Interviewer: A tyrosine stands out from one helix of the site on our target, a restriction endonuclease from a Marine Group I thaumarchaeote.

The target sequence is: MKEEQLFDPMIAYLEKEGYSILEQHRGHEHGTDIVATKDGHKFLLELKGDPSDIAWFGALIYQIMKNIDGTSSDKYILVVSENYRKYAARCRFPLQKLSIMVYIVNENGVELFF

The starting minibinder, 74 residues long, is: MSVEEMSSAERKRALRRLLDELDEIIKESGRRAGENERIRRQLRRIARVMAGDREQADEFFEALLEGVRVEVRQ

Folding the sequences together gives this model.
């Protein structure tokens, strides 16, 4: 699934799970792909679709790490196509230490990977 | 103190220091940042802080190195 194709399924899932969508930025727009709230927390979602590439996955992690602010309670979510599953699995331990959630979107829907 | 004994707060502080140092090294290296041995060494230090064992550290290092190469090519 291409990145643009991830938006609608993910937004529908978030709303079903009780999130409120504050912002979305598609295509070449600047800013966080999706900003949502739930239970008094702000969630910053970054979406990445096909073609899958370890370099693009690594760049996304690097940018999140640079943006983690010890004074902010914002939470980060990665939303990736099925072809990124293997890269998310390789990085599971450090991503979990950063409290970064990972969702996979495929033809069957949205899966919380960890 | 080993990486496994660090508190969450200690780990975040260590990571922030290493990332700040990495940013300075990247600024000094310009477009060749991905090939710079100082950057590779700094990324291994970051991966060691974040990983639970040597294999995980190596895998995380490789992902970060490829990611830095993408970011600095812009």
């Amino acid at each position: 699934m291409k990145e643009e194709q991830l938006f609608d399924p993910m937004i529908a899932y978030l709303e079903k799970e009780g999130y409120s969508i504050l912002e979305q930025h598609r295509g070449h727009e600047h800013g966080t792909d999706i900003v949502a709230t739930k239970d008094g927390h702000k969630f910053l979602l970054e979406l990445k679709g096909d073609p899958s590439d370890i370099a693009w996955f690594g760049a996304l992690i690097y940018q999140i790490m640079k943006n983690i602010d010890g004074t902010s309670s914002d939470k980060y979510i990665l939303v990736v196509s099925e072809n990124y599953r293997k890269y998310a699995a390789r990085c599971r331990f450090p991503l979990q230490k950063l409290s970064i959630m990972v969702y996979i979107v495929n033809e069957n829907g949205v899966e919380l990977f960890f | 103190m080993s990486v496994e004994e660090m508190s969450s707060a200690e780990r975040k502080r260590a990571l922030r220091r290493l990332l700040d140092e990495l940013d300075e090294i990247i600024k000094e290296s310009g477009r060749r940042a991905g090939e710079n041995e100082r950057i590779r060494r700094q990324l291994r230090r970051i991966a060691r802080v974040m990983a639970g064992d040597r294999e995980q550290a190596d895998e995380f290092f490789e992902a970060l190195l490829e990611g830095v190469r993408v970011e600095v090519r812009q």

How do they meet?

Designer: That tyrosine, the target's Y62, touches the binder's first and third helices, while the second lies against the target's P94, K97 and L98. Every structure and binding effect here is computed, not measured.

Interviewer: Which way does affinity move with G to D at position 52 of the binder?

Designer: Sharply upward, in the prediction. The loop glycine only grazes the target's F93, whereas aspartate forms a salt bridge with the target's K97. Pairing that positive charge probably explains the gain. This becomes the working design.

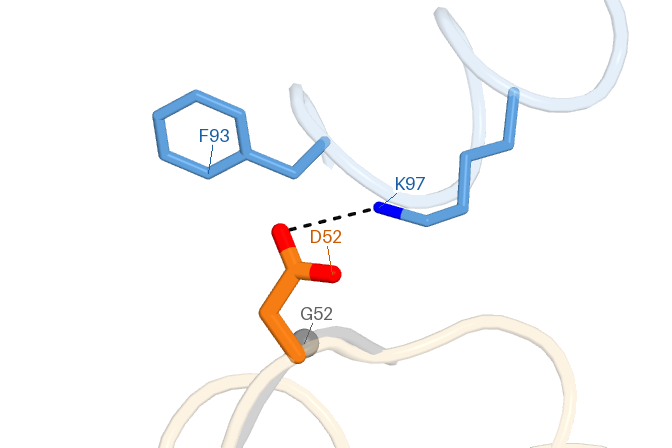
G to D at position 52 near the target's F93 and K97, with the old side chain gray, the new one orange and target residues blue. Throughout, dashed lines are the polar contacts of just the one model drawn; some don't hold up in repeat predictions, and the text doesn't count them.

Interviewer: Take Q to V at position 56 with G to Y at position 67. Does binding drop?

Designer: Yes, predicted binding drops steeply. In the third helix, Q56 rests on the target's F93 and G67 skims its A55, G58 and A59. The candidate has no reliable placement. Tyrosine may not fit where glycine sits, though either change could be responsible.

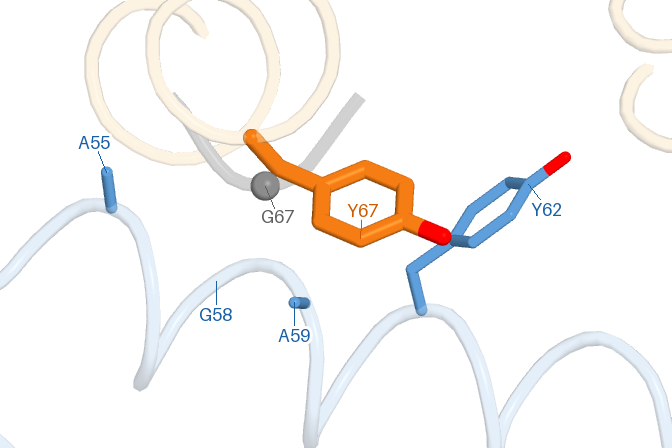
G to Y at position 67, with the target's A55, G58, A59 and Y62.

Interviewer: Should V to A at position 68 and E to Q at position 71 go into affinity maturation?

Designer: No, they seem to undermine predicted binding badly. Glutamine keeps the glutamate's packing on the target's A59 and Y62, but alanine loses the valine's contact with that tyrosine. Lost packing or lost charge may outweigh a new salt bridge from binder D23 to target K66.

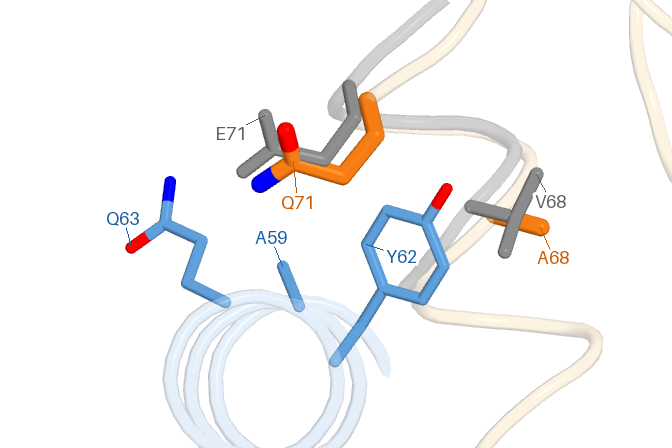
E to Q at position 71 and V to A at position 68, with the target's A59, Y62 and Q63.

Interviewer: Do R to H at position 16 and D to G at position 23 favour binding?

Designer: They strongly disfavour it in the model. From the first helix, R16 hydrogen-bonds to the backbone of the target's I68, and D23 to the target's Y62. No dependable pose emerges afterward. Histidine has less reach and glycine has no side chain, so both bonds may be lost.

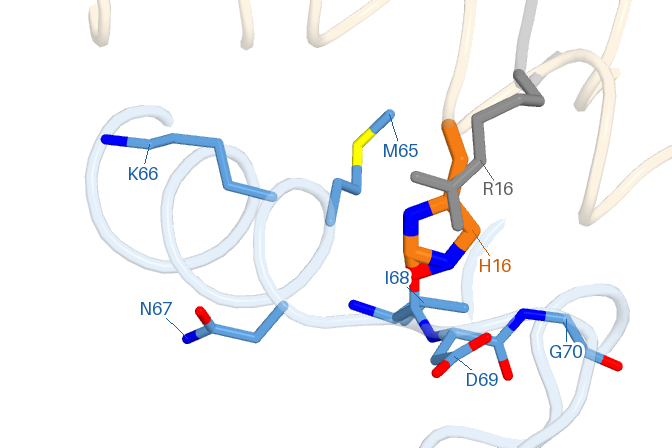
R to H at position 16, beside the target's stretch from M65 to G70.

Interviewer: I need something at least as good as the working design. Does L to F at position 64 with G to L at position 67 clear that bar?

Designer: No, it is predicted to fall far short. Binder L64 normally lies against the target's I61, but this candidate's placement is uncertain. Both candidates that enlarge G67 fare poorly, suggesting tight space against the target helix, though each carries another change.

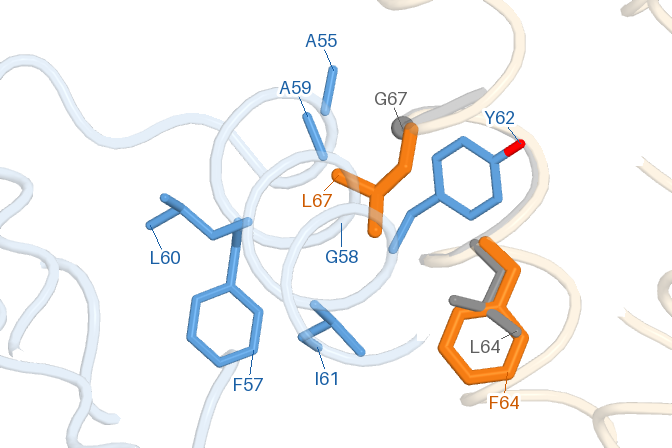
L to F at position 64 and G to L at position 67, laid onto the earlier pose beside the target's A55 and F57 through Y62.

Interviewer: Could F to A at position 60 with A to V at position 63 cost some grip?

Designer: Yes, the modelled grip loosens greatly. Phenylalanine spans the target's I61, M65, C91 and P94, while alanine reaches only P94. The valine adds target C91 to the existing I54 contact, but that apparently cannot make up for the missing ring.

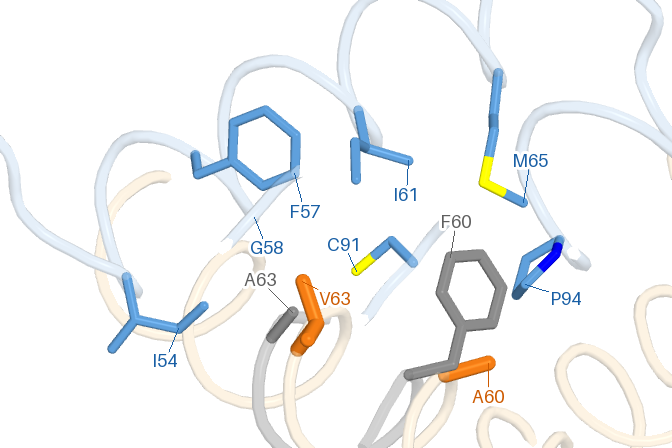
F to A at position 60 and A to V at position 63, with target residues including I54, I61, M65, C91 and P94.

Interviewer: Where does affinity go with R to P at position 16?

Designer: Far downward, as computed, and with no trustworthy pose. Proline cannot supply arginine's hydrogen bond to the backbone of target I68, and it may also distort the binder's first helix.

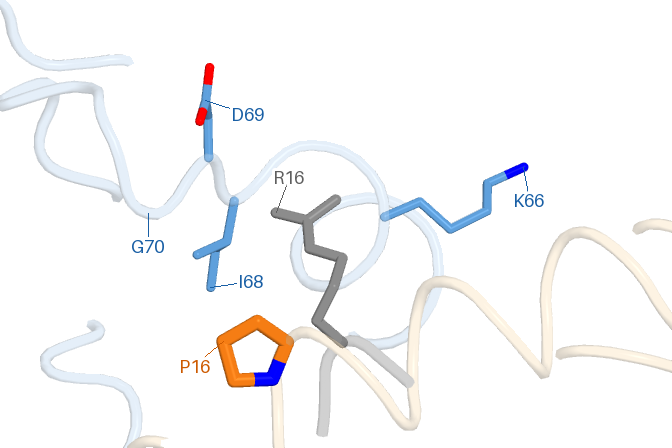
R to P at position 16, with the target's K66, I68, D69 and G70.

Interviewer: Judge L to F at position 15 with D to Y at position 52. Does binding fall?

Designer: Yes, a large fall is predicted. Leucine sits against the target's M65, and aspartate pairs with its K97. The model cannot settle on a new pose. Tyrosine lacks the charge for that salt bridge, and phenylalanine might crowd the methionine.

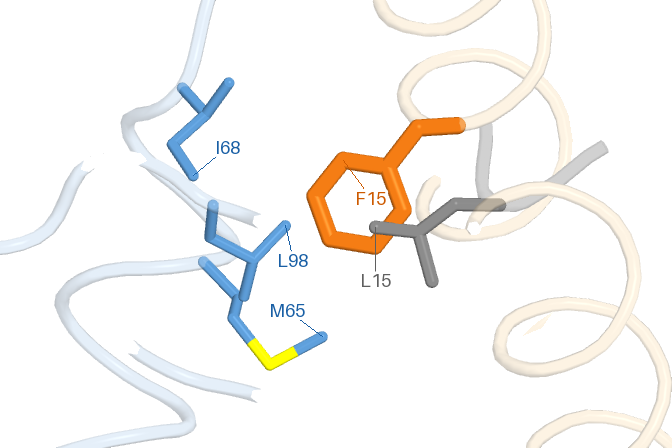
L to F at position 15, with the target's M65, I68 and L98.

Interviewer: Do K to R at position 12 and A to V at position 63 belong in a maturation round?

Designer: Yes, they seem to boost predicted binding. Lysine has no lasting contact, while arginine brushes the target's I68. Valine again reaches the target's C91 as well as I54, this time with binder F60 intact. Fuller nonpolar packing may help, though the credit cannot be divided. Both enter the working design.

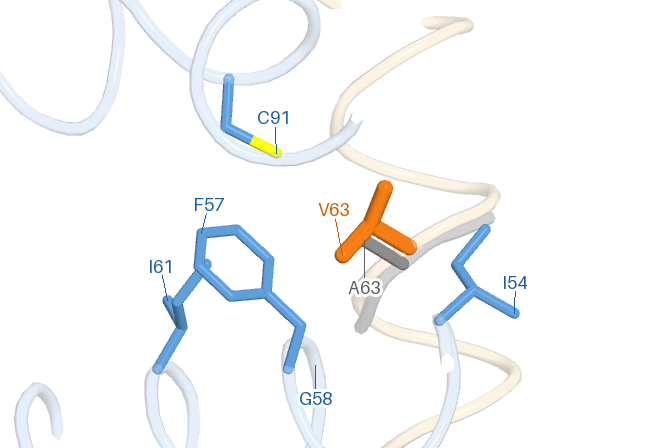
A to V at position 63, with the target's I54, F57, G58, I61 and C91.

Interviewer: Comment on F to K at position 60 with E to M at position 66.

Designer: The pair heavily disfavours modelled binding and leaves the pose unresolved. Binder E66 normally packs against the target's I54 and A55. The likelier trouble is putting charged lysine where F60 covers the target's nonpolar I61, M65, C91 and P94.

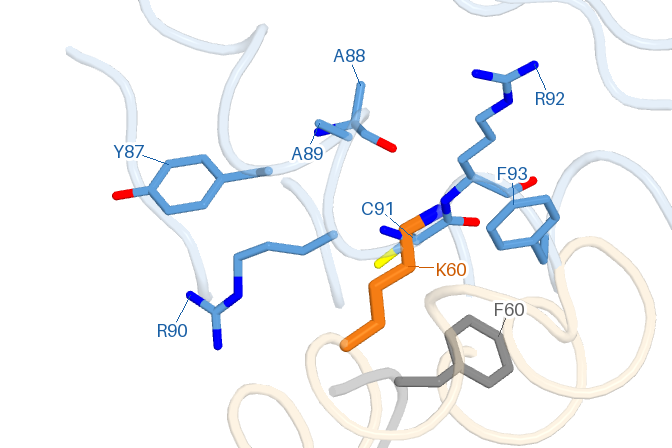
F to K at position 60, laid onto the earlier pose beside the target's Y87 through F93.

Interviewer: Does R to P at position 16, made on this newer working design, at least match it?

Designer: No, the prediction falls well short. Here arginine hydrogen-bonds to the backbone of target K66 and lies against target D69. Proline keeps neither contact. Binder R11 and L64 also lose their packing, suggesting that the disturbance spreads.

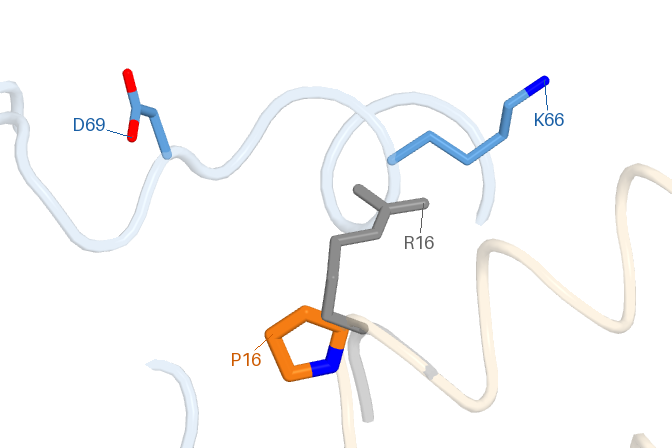
R to P at position 16, with the target's K66 and D69.

Interviewer: Might M to Y at position 50 with V to Y at position 68 loosen the grip?

Designer: Yes, the predicted grip loosens. In the second helix, Y50 keeps methionine's contacts with the target's P94 and L98 but loses K97. Binder Y68 still meets target Y62, but binder D23 loses its hydrogen bond there. The extra bulk may shift the binder, whose R12 now reaches the target's D74 and Y76.

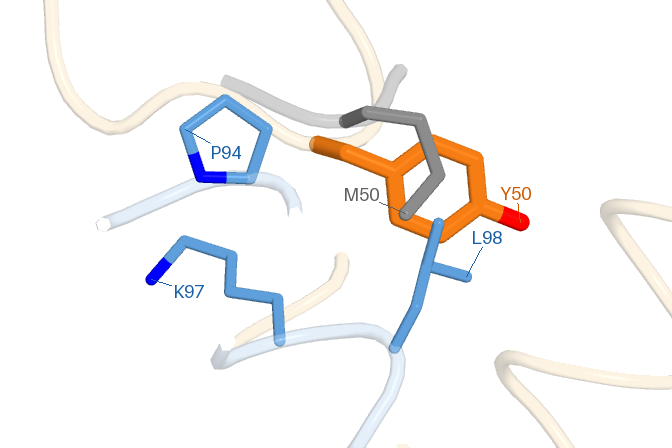
M to Y at position 50, with the target's P94, K97 and L98.

Interviewer: Which direction does affinity take with M to F at position 50 and V to L at position 70?

Designer: Upward, the model says. Phenylalanine keeps all of methionine's partners, the target's P94, K97 and L98, and a ring without a hydroxyl may suit that mostly nonpolar surface. Leucine extends valine's contact with target A55 to W56. Either could drive the gain, which comes despite losing binder D23's hydrogen bond. The working design takes both.

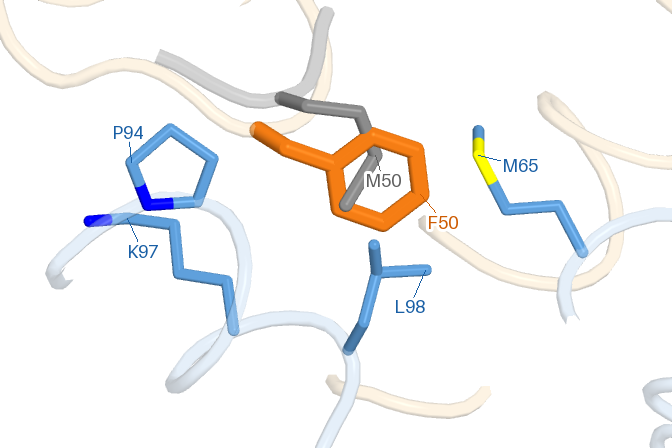
M to F at position 50, with the target's M65, P94, K97 and L98.

Interviewer: Does binding drop with R to P at position 16 plus F to V at position 50?

Designer: Yes, it is expected to drop a long way. Proline gives up arginine's hydrogen bonds to the target backbone at K66 and I68. Valine touches the target's P94 and L98 but no longer K97. Proline alone is already costly in earlier candidates, so valine's share is unclear.

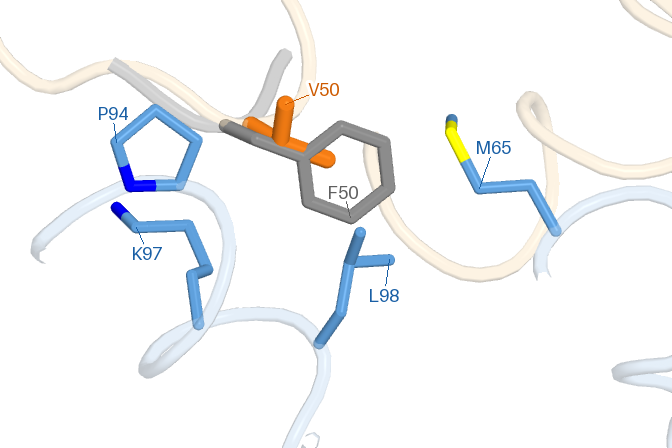
F to V at position 50, with the target's M65, P94, K97 and L98.

Interviewer: Would you take Q to R at position 56 and V to L at position 63 into maturation?

Designer: No, they appear to weaken computed binding severely. Arginine loses glutamine's contact with the target's F93. Leucine keeps the target's F57 and C91 but trades I54 for G58 and I61. Binder F60 and E66 each lose a contact too, so leucine may be wedging its neighbours away.

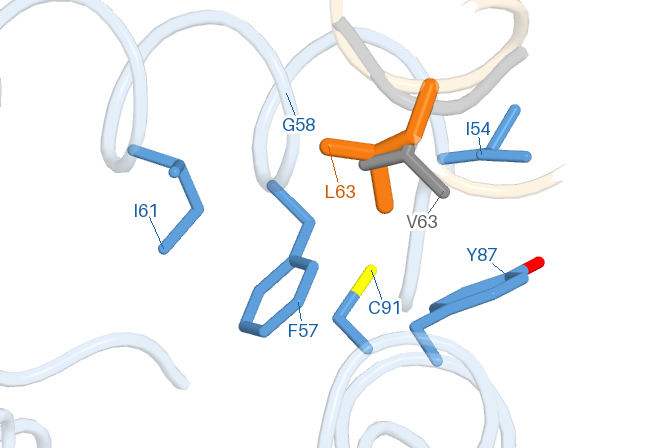
V to L at position 63, with target residues including I54, F57, G58, I61 and C91.

Interviewer: Does F to A at position 60, by itself, favour or disfavour binding?

Designer: It strongly disfavours predicted binding. Of the target's I61, M65, C91, P94 and L98, only P94 stays in reach, and the salt bridge from binder E59 to target R90 goes too. With no accompanying change, this singles out the ring as a likely anchor.

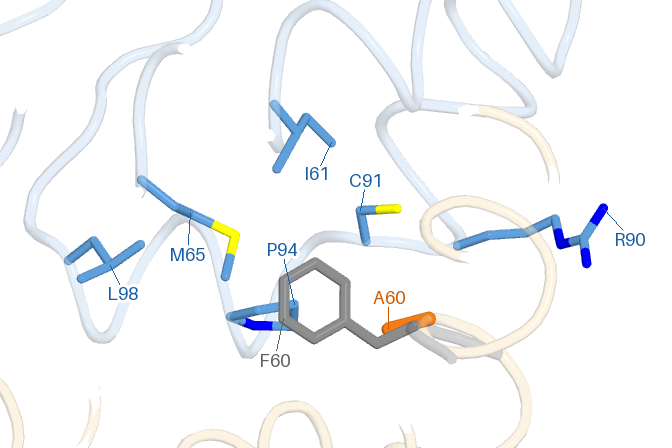
F to A at position 60, with the target's I61, M65, R90, C91, P94 and L98.

Interviewer: Is A to Q at position 9 at least as good as the working design?

Designer: Yes, it roughly matches it in the prediction. Neither side chain holds a contact with the target from this spot early in the first helix. The working design keeps alanine.

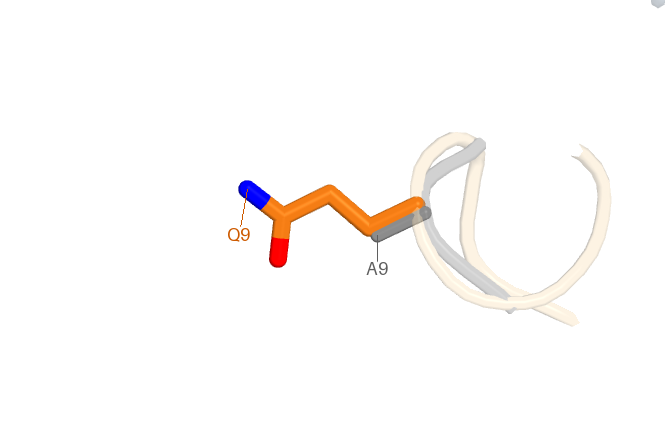
A to Q at position 9, with no target residue close enough to draw.

Interviewer: Could L to D at position 22 with V to I at position 63 cost any grip?

Designer: Yes, a great deal, as modelled. Leucine packs against the target's Y62, while aspartate hardly reaches it, and binder E71 loses its packing there too. Isoleucine keeps the target's I54 and C91 but drops F57. A charge probably suits the tyrosine's ring poorly, although both changes may contribute.

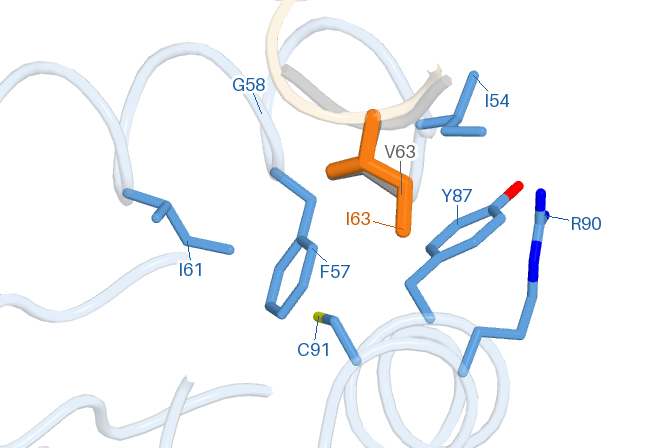
V to I at position 63, with target residues including I54, F57 and C91.

Interviewer: Where does affinity move with A to Q at position 9 and K to A at position 27?

Designer: Essentially nowhere, by the prediction. Glutamine just grazes the target's G70, and position 27 makes no lasting contact as lysine or alanine. Both seem peripheral, and neither change is kept.

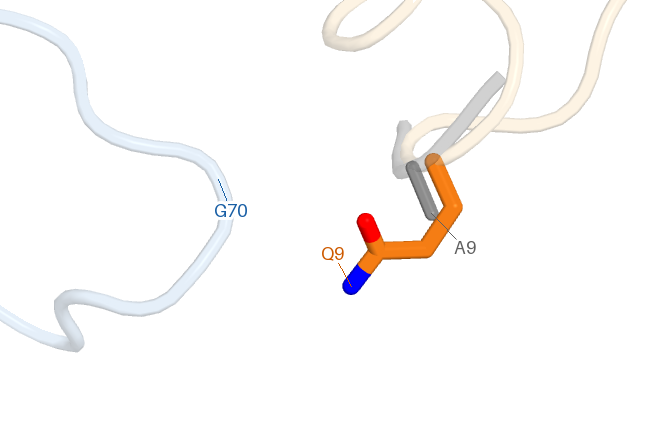
A to Q at position 9, near the target's G70.

Interviewer: Which design comes out best overall?

Designer: The one carrying R12, F50, D52, V63 and L70. It is predicted to bind far better than the start, with a confidently modelled interface.

Its sequence is: MSVEEMSSAERRRALRRLLDELDEIIKESGRRAGENERIRRQLRRIARVFADDREQADEFFEVLLEGVRLEVRQ

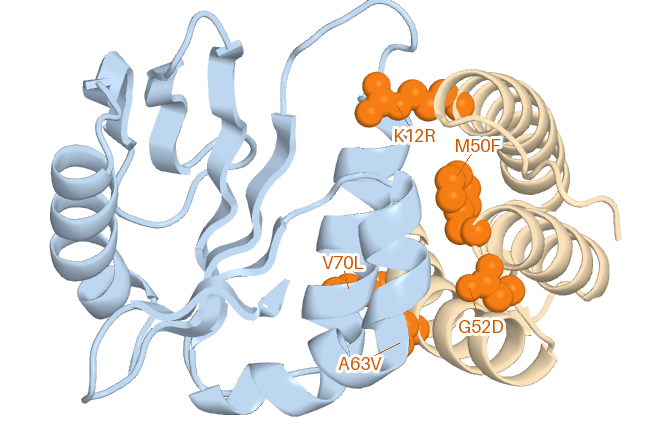
The final complex, with the target pale blue, the binder pale orange and side chains that differ from the start as orange spheres.

Interviewer: So what does this target want from a binder?

Designer: The predictions favour a closely fitted nonpolar core: binder F60 over the target's I61, M65, C91, P94 and L98, with F50 alongside, a compact V63 against target I54, F57 and C91, and L70 by target W56. Binder L19, L22 and V68 supply nonpolar packing around target Y62.

At the rim, they favour binder D52 paired with target K97, and binder R16 reaching the target backbone at K66 and I68, with R12 nearby. Binder E59 and E62 pair with target R90, though neither is changed in any candidate.

The clearest things to avoid are proline at binder position 16 and loss of the ring at 60. Paired changes also warn against bulk at 67, anything larger than valine at 63, and charge at 22.